Client: The target is the phosphocarrier protein FPr from Erwiniaceae, possibly a single domain of it, and the binder is an 87-residue minibinder.
Target sequence: MMKITADELTLGCRAKNRNEVLRQAAFELAARGCVDIGFSKALLDRENDVSTWIGAGLAMPHINRRDAGQIIRSGFHFLQYPEGVSWDKSHVAFLVVVVAAKDGDHIAMLSGIADLLVNERKVMRLSMADSKTAFLNLLADT
Starting binder sequence: NEKEFKKLFKKLKKAFENLEKVENSGADEETYKKALKELKKIKKEIKKAFKKAKEKGEDVSSYFLQFKIYMLFFFDIFGIEELLKLQ

Computed backbone of the complex, before any changes:
């Protein structure tokens, strides 16, 4: 089972639009040494190709494999937007999970996140958590 | 039923893991095509299980979200044309 710590969480985020979310997400990964400066643009390019909005207020930004050179080491980050951000057309994101996966890590990271975000109700509860402890407890709750 | 979906998603995860391993190892085209075929078979089984459960009025929303997470990254591995075959 994938383990998430407080270091991979940013709660109470605000953004005017999706592109600002992508910059914030890239910043968090860069701050932890996971990605290079071009990662933000790579996220935008991938998002413009096919939206990464999954459903239930969840978006999972990541990059095209052709931009994998922007990834220094695998990492992910949970960003919570309690007020929501317009993501595409009529969809709103309240929880954003940005993923940077190096070769060989893709399926392990994706399956781990999928196991943690098992249902719509859990995603909604995570979007409303008011502390990192509460968020982490909800993630561990099966 | 919940037990059936858990087994199907375990198969899906293993099929994705195998395909990623095959692609990264530089395996020949035939080996790659066999791995892709197995993944597509399991995807079809899961879609069939969703249809059956929906017809019975069962709530499958939890498994549907999980399925979409896997399928989102299917596009990045196999291209947009394969994603469009998801219906």
């Amino acid at each position: 089972m994938m383990k998430i710590t407080a270091d991979e969480l940013t709660l109470g985020c605000r953004a005017k639009n999706r592109n600002e979310v992508l910059r914030q997400a890239a910043f968090e990964l860069a701050a932890r040494g996971c990605v290079d400066i071009g990662f933000s643009k790579a996220l935008l390019d991938r998002e413009n190709d096919v939206s990464t909005w999954i459903g239930a207020g969840l978006a999972m930004p990541h990059i095209n494999r052709r931009d994998a050179g922007q990834i220094i080491r695998s990492g992910f980050h949970f960003l919570q937007y309690p007020e929501g951000v317009s993501w595409d057309k009529s969809h709103v994101a309240f929880l954003v999970v940005v993923v940077a996966a190096k070769d060989g890590d893709h399926i392990a990271m994706l399956s781990g996140i999928a196991d943690l975000l098992v249902n719509e109700r859990k995603v909604m509860r995570l979007s409303m958590a008011d502390s990192k402890t509460a968020f982490l407890n909800l993630l561990a709750d099966t | 039923n919940e037990k059936e979906f858990k087994k199907l998603f375990k198969k899906l995860k293993k099929a994705f893991e195998n395909l990623e391993k095959v692609e990264n190892s530089g395996a020949d085209e035939e080996t790659y095509k066999k791995a892709l075929k197995e993944l597509k078979k399991i995807k079809k089984e899961i879609k069939k299980a969703f249809k059956k459960a929906k017809e019975k009025g069962e709530d499958v929303s939890s498994y549907f979200l999980q399925f979409k997470i896997y399928m989102l990254f299917f596009f990045d591995i196999f291209g947009i044309e394969e994603l469009l075959k998801l219906q």
The structures are modelled, and each verdict comes from a prediction model's scoring of the interface, not from an assay.

Client: Take the starting binder as the parent. Does putting alanine in place of Ser61 and arginine in place of Leu65, both on helix 3, help or hurt?

Consultant: Hurts, according to the prediction. In the parent, Leu65 packs against the target's Ile54 and Asn119, while Ser61 only grazes the target's Glu120. In the mutant neither new residue is placed with confidence. A likely reason is that arginine's charge suits the greasy contact with Ile54 poorly, though the two substitutions aren't separated. The parent stays.

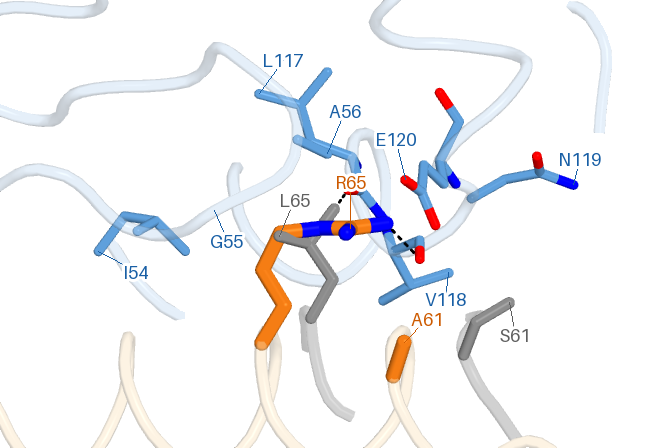
Arginine in place of Leu65 and alanine in place of Ser61, near the target's Ile54, Asn119 and Glu120; old side chains are gray, new ones orange and target residues blue. The close-ups each come from a single predicted structure, whose polar contacts are dashed; a bond that most other predictions lack is treated as absent in the text.

Client: How would you describe the impact on binding of valine in place of Asn24, on helix 1, plus methionine in place of Ile69, on helix 3?

Consultant: Positive, most likely; the model ranks this mutant better. Val24 now packs on the target's Asp103, which Asn24 hardly reached. Met69 keeps the parent's contacts with Met60 and Ala114 but gives up Ile54. Nearby, the binder's Tyr70 gains Leu110 and Phe73 gains Val99. Perhaps methionine's flexible side chain lets its neighbours settle, but the credit can't be split. Both substitutions enter the new parent.

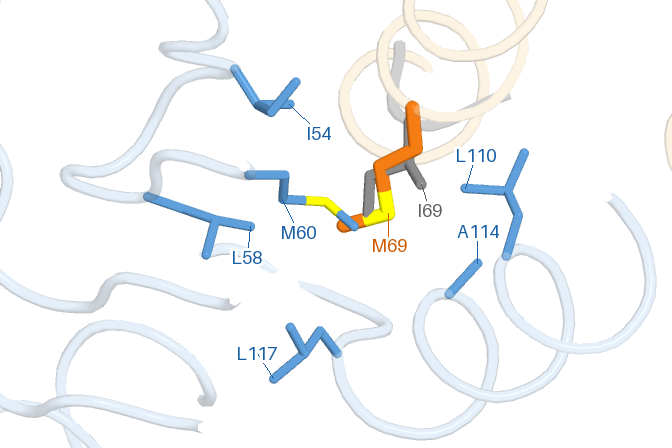
Methionine in place of Ile69, near the target's Ile54, Met60, Leu110 and Ala114.

Client: If we introduced leucine in place of Gln66, on helix 3, and arginine in place of Ile77, in the loop after it, should we expect the binder to improve?

Consultant: Yes, improvement is predicted. It isn't obvious why. Position 66 touches the target only lightly before and after. Ile77 packs on the target's His106 and Ile107 and makes a backbone hydrogen bond to Arg65; Arg77 instead lies along Arg65, a like charge. Elsewhere, Leu72 gains backbone hydrogen bonds to the target's Arg46 and His62, and Phe74 gains packing on His106. The contacts don't say which substitution matters. Both are carried forward.

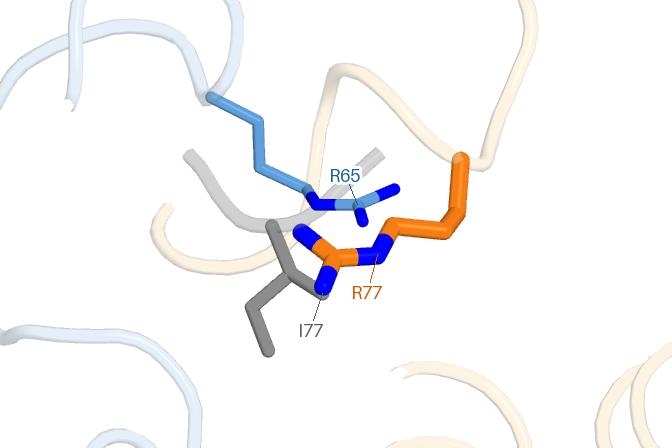
Arginine in place of Ile77, beside the target's Arg65, with the old binder laid onto the new pose.

Client: Does phenylalanine in place of Glu20, on helix 1, with asparagine in place of Asp76, in the loop, make this binder stickier to the target?

Consultant: No, much less sticky, by the prediction. The side chain of Glu20 hydrogen-bonds to the backbone of the target's Gly104, Asp105, His106 and Ile107, and to the His106 side chain. Phe20 can only pack, on Asp103 and His106. Asn76 also trades Asp76's hydrogen bond to the Arg65 backbone for one to Asn64. Losing Glu20's polar network is the likelier cause, but the pair is tested together. The parent stays.

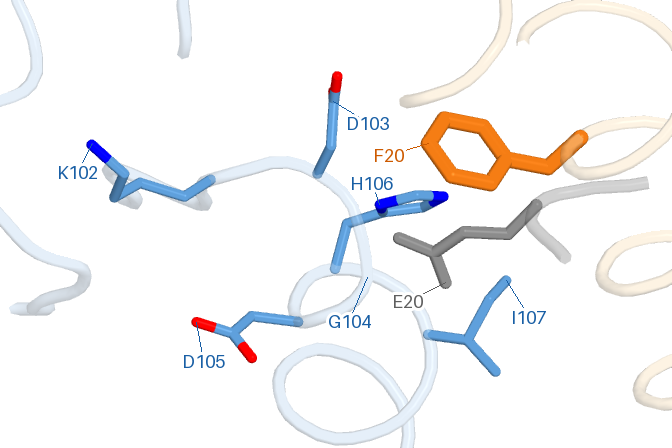
Phenylalanine in place of Glu20, near the target's Asp103, Gly104, Asp105, His106 and Ile107.

Client: Does tyrosine in place of Glu17, on helix 1, together with isoleucine in place of Leu65, help or hurt?

Consultant: Hurts, and badly, in the model's view. Yet Tyr17 still packs on the target's Ile107 and adds Ala108, and Ile65 keeps Ile54 while swapping Gly55 for Glu120. The one listed loss is the hydrogen bond from the binder's Lys68 to the backbone of Ile54. That seems too little to explain so large a drop, so the cause stays open. Neither substitution is kept.

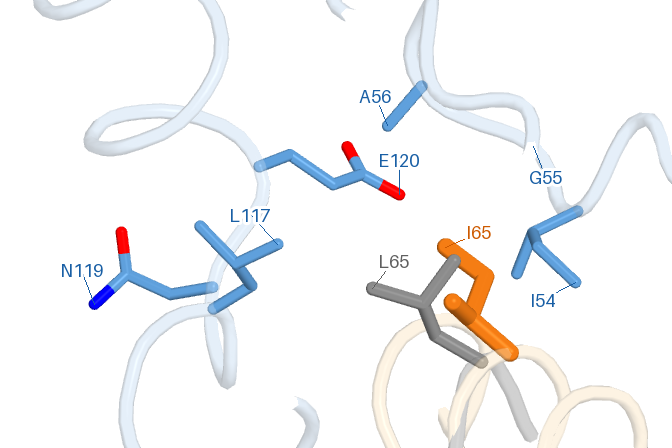
Isoleucine in place of Leu65, near the target's Ile54, Gly55, Asn119 and Glu120.

Client: How would you describe the impact on binding of phenylalanine in place of both Glu23, on helix 1, and Leu66?

Consultant: Strongly negative, most likely. In the parent, Glu23 forms a salt bridge with the target's Arg65, and Leu66 lightly touches Ala114. In the mutant neither phenylalanine has a dependable position. Phenylalanine has no charge to offer Arg65, which probably contributes, but the bulkier residue at 66 could matter too. The parent is unchanged.

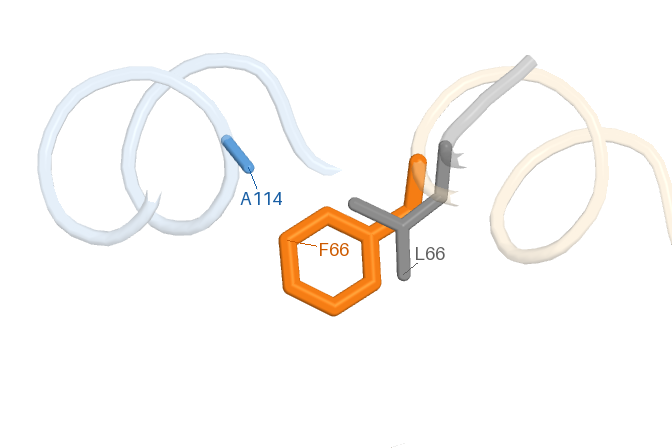
Phenylalanine in place of Leu66, near the target's Ala114.

Client: If we introduced aspartate in place of Glu20, and nothing else, should we expect the binder to improve?

Consultant: No, a decline is predicted. This single substitution keeps the negative charge, yet Asp20 only brushes the target's Gly104, and the hydrogen bonds to the 104–107 backbone and to His106 vanish. Aspartate is shorter than glutamate, so it probably can't reach. Here the effect belongs to position 20 alone. Glu20 stays.

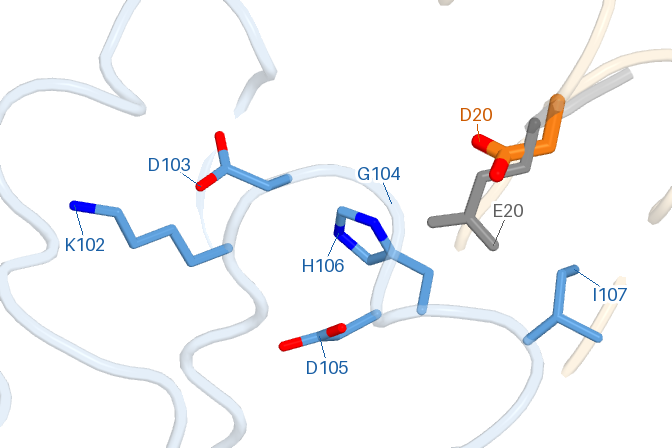
Aspartate in place of Glu20, near the target's Gly104, Asp105, His106 and Ile107.

Client: Does serine in place of Leu72, on helix 3, make this binder stickier to the target?

Consultant: Yes, stickier, by the prediction, and again one substitution accounts for it. Leu72 packs on the target's Thr52 and Ile54; Ser72 gives that up but keeps the backbone hydrogen bonds to Arg46 and His62. Met69 also gains Leu110. The leucine's packing was presumably worth little in this partly polar spot, though the contacts don't show why losing it helps. Ser72 joins the parent.

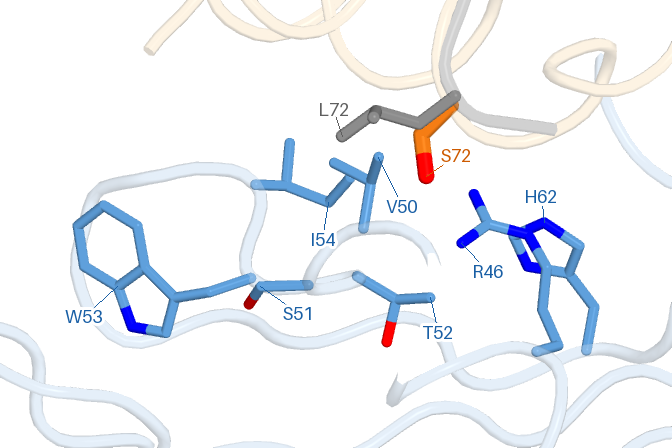
Serine in place of Leu72, near the target's Arg46, Thr52, Ile54 and His62.

Client: Does isoleucine in place of Leu65, with methionine in place of Phe75, in the loop, help or hurt?

Consultant: Hurts, in the prediction. Met75 matches Phe75's packing on the target's Arg46, Asp49 and Val50. Ile65, however, only skims Ile54 and Ala56, where Leu65 packs on Ile54 and Gly55, and the binder's Phe74 loses Leu110. Weaker packing at 65 is a plausible reason, but methionine also lacks an aromatic ring. Both are dropped.

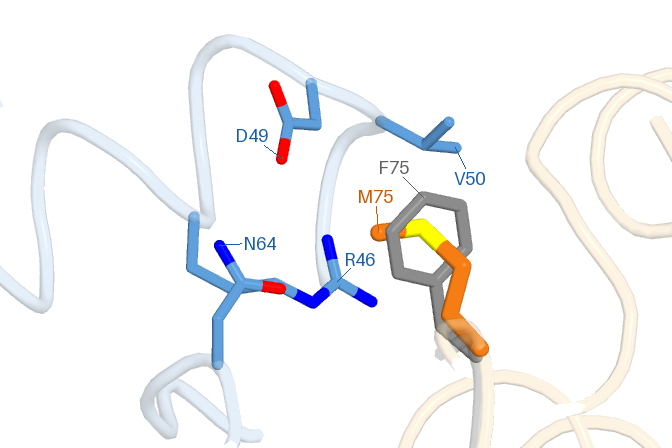
Methionine in place of Phe75, near the target's Arg46, Asp49, Val50 and Asn64.

Client: How would you describe the impact on binding of lysine in place of Tyr70 and tyrosine in place of Phe73, both on helix 3?

Consultant: Strongly negative, most likely. In the parent, Tyr70 packs on the target's Leu110, and Phe73 reaches Met60, His62, Val99, His106 and Leu110. With both changed, neither new side chain is confidently placed. A charged lysine against Leu110 is the natural suspect, but this mutant can't separate the two. The parent stays.

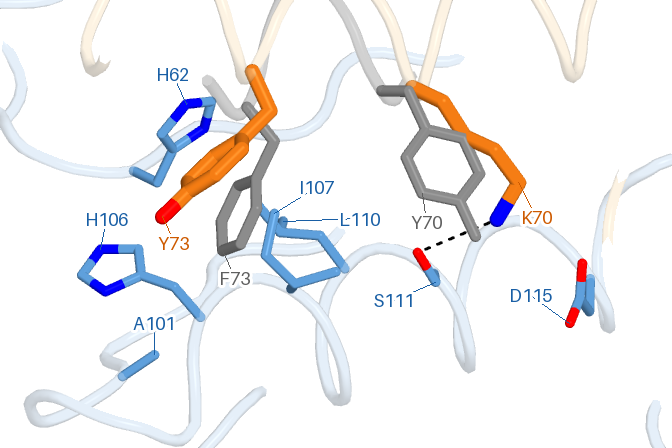
Lysine in place of Tyr70 and tyrosine in place of Phe73, near the target's His62, His106, Ile107 and Leu110.

Client: If we introduced tyrosine in place of Ser62 and leucine in place of Met69, both on helix 3, should we expect the binder to improve?

Consultant: No, expect a decline, says the model. Ser62 hydrogen-bonds to the backbone of the target's Val118 and packs on Asn119; Tyr62 just packs on Val118. Leu69 keeps Ile54, Met60 and Ala114 but loses Leu110 and Ile113, perhaps because leucine is less extended than methionine. Either change could be responsible. Neither is kept.

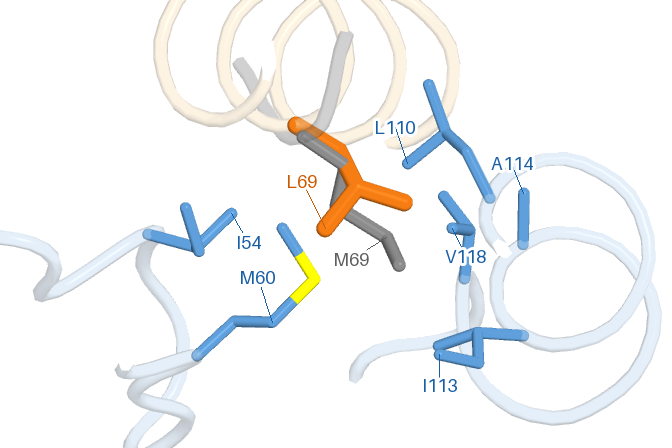
Leucine in place of Met69, near the target's Ile54, Met60, Leu110, Ile113 and Ala114.

Client: Does threonine in place of Ser62, with leucine back in place of Ser72, make this binder stickier to the target?

Consultant: No, less sticky, by the prediction. Thr62 still packs on the target's Asn119 but loses the hydrogen bond to the Val118 backbone. Leu72 regains Thr52 and Ile54 and keeps its backbone hydrogen bonds, yet that doesn't rescue the mutant. This agrees with the earlier single substitution, where serine beat leucine at 72. The parent keeps both serines.

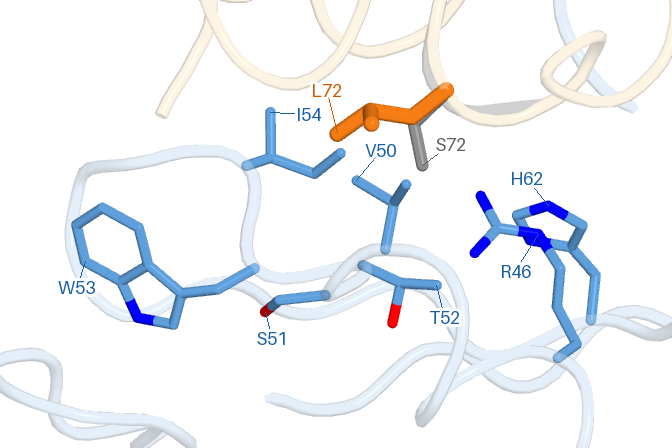
Leucine in place of Ser72, near the target's Arg46, Thr52, Ile54 and His62.

Client: Does aspartate in place of Glu23, with tyrosine in place of Phe73, help or hurt?

Consultant: Neither; the model ranks it about level with the parent. Asp23 keeps the salt bridge to the target's Arg65. Tyr73 keeps all of Phe73's packing and adds a hydrogen bond to His106, while Glu20 loses its own bond to that side chain. Gain and loss may roughly cancel. The parent is retained.

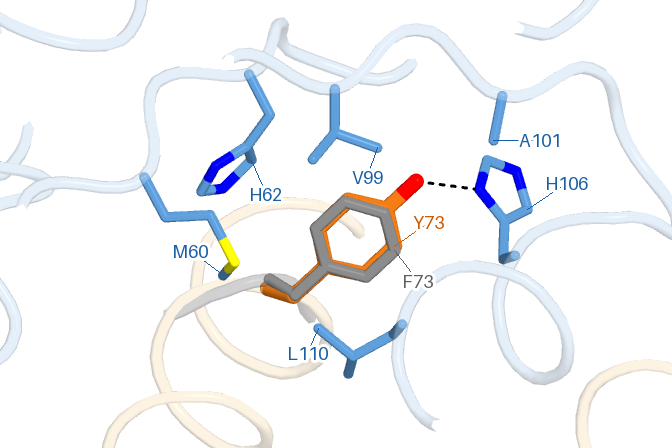
Tyrosine in place of Phe73, near the target's Met60, His62, Val99, His106 and Leu110.

Client: How would you describe the impact on binding of arginine in place of Glu20 and valine in place of Ser62?

Consultant: Strongly negative, most likely. Arg20 finds a salt bridge with the target's Asp103 but loses Glu20's hydrogen bonds and sits near Arg65, a like charge. Val62 packs on Val118 and bonds to it backbone to backbone, but drops Asn119. The reversed charge at 20 is the likelier culprit, given what aspartate alone does there. The parent stays.

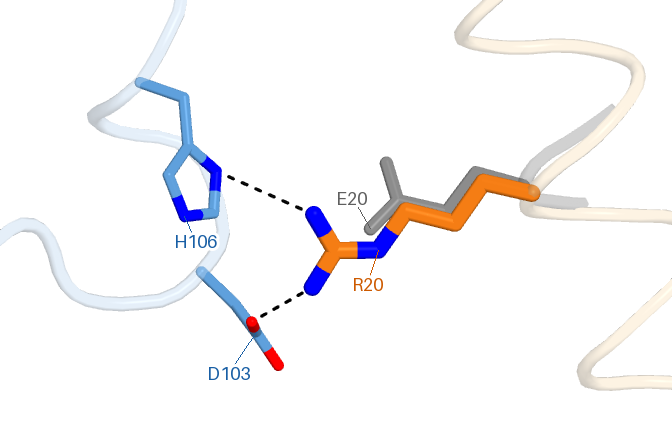
Arginine in place of Glu20, near the target's Asp103 and His106, with the old binder laid onto the new pose.

Client: If we introduced histidine in place of Phe75 and proline in place of Arg77, both in the loop, should we expect the binder to improve?

Consultant: No, a steep decline is predicted. His75 gains hydrogen bonds to the target's Arg46, Asp49 and Asn64 but loses packing on Val50, which Pro77 takes up instead. On helix 1, Phe16 loses Ile107 and Glu20 loses Gly104. Proline restricts the backbone, so it may have shifted the loop, but the two changes are inseparable. Neither is kept.

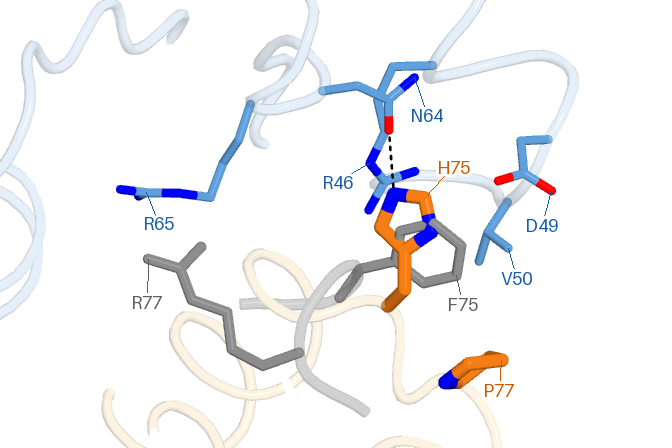
Histidine in place of Phe75 and proline in place of Arg77, near the target's Arg46, Asp49, Val50, Asn64 and Arg65.

Client: Does aspartate in place of Ser62, with proline in place of Phe78, near the loop's end, make this binder stickier to the target?

Consultant: Yes, stickier, by the prediction. Asp62 still packs on the target's Asn119, and its hydrogen bond moves from the Val118 backbone to that of Glu120. Position 78 has no steady target contact with either residue. Leu66 also gains Val118, and Tyr70 gains Ile107. Asp62 has the visible contacts, but a part for Pro78 can't be excluded. Both enter the parent.

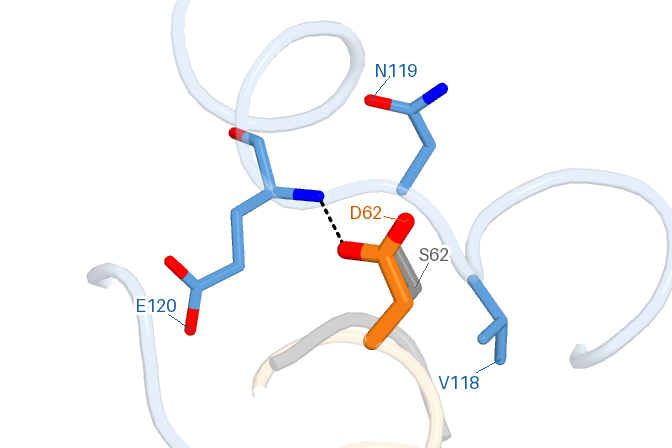
Aspartate in place of Ser62, near the target's Val118, Asn119 and Glu120.

Client: Does tyrosine in place of Lys43, on helix 2, with valine in place of Phe73, help or hurt?

Consultant: Neither, in the prediction. Position 43 has no steady target contact either way. Val73 holds only His106 and Leu110, losing Met60, His62 and Val99, and Glu23's salt bridge to Arg65 goes too. Those losses would suggest a drop, so the contacts don't explain the level result. The parent stands.

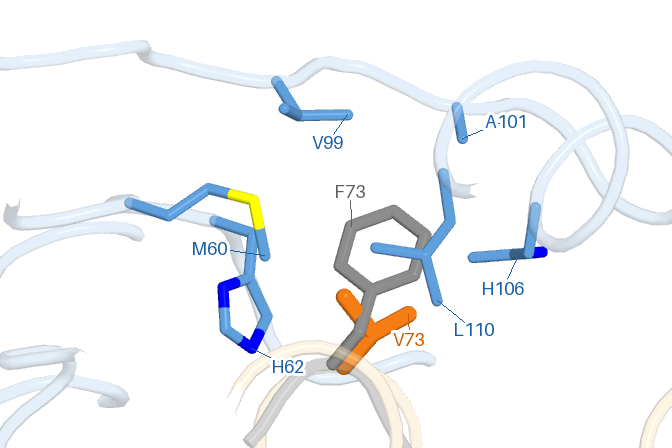
Valine in place of Phe73, near the target's Met60, His62, Val99, His106 and Leu110.

Client: Which design comes out on top, and how does it compare with the start?

Consultant: The mutant that brought in Asp62 and Pro78 is the overall best, predicted to be far better than the start. It also carries Val24, Leu66, Met69, Ser72 and Arg77.
Final binder sequence: NEKEFKKLFKKLKKAFENLEKVEVSGADEETYKKALKELKKIKKEIKKAFKKAKEKGEDVSDYFLLFKMYMSFFFDRPGIEELLKLQ

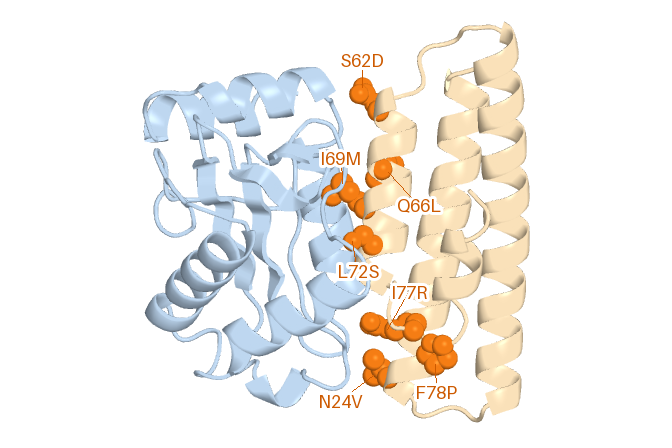
The whole final complex, with the target pale blue, the binder pale orange and side chains that differ from the start shown as orange spheres.

Client: So what does this target want from a binder?

Consultant: The predictions favor a glutamate at 20 above all. It must be long and negative to serve the target's 104–107 stretch: aspartate alone falls short, and phenylalanine and arginine fare far worse, though in pairs. At 23, an acid suits Arg65.

Helix 3 needs a greasy face toward Ile54, Met60 and Leu110. Leucine at 65 and methionine at 69 look best, while Tyr70 is better not swapped for lysine; the evidence for all of these comes from pairs. Position 73 is more forgiving, since tyrosine and valine each appear in a mutant level with its parent.

The helix's edges want something small or polar. Serine beats leucine at 72 on its own evidence. At 62, aspartate appears in a better pair, while tyrosine, threonine and valine appear in worse ones.

In the loop, keep phenylalanine at 75 and be wary of proline at 77, where arginine is tolerated despite facing Arg65. Overall, avoid trading a well-placed hydrogen bond for bulk, and don't assume that more packing means a better binder.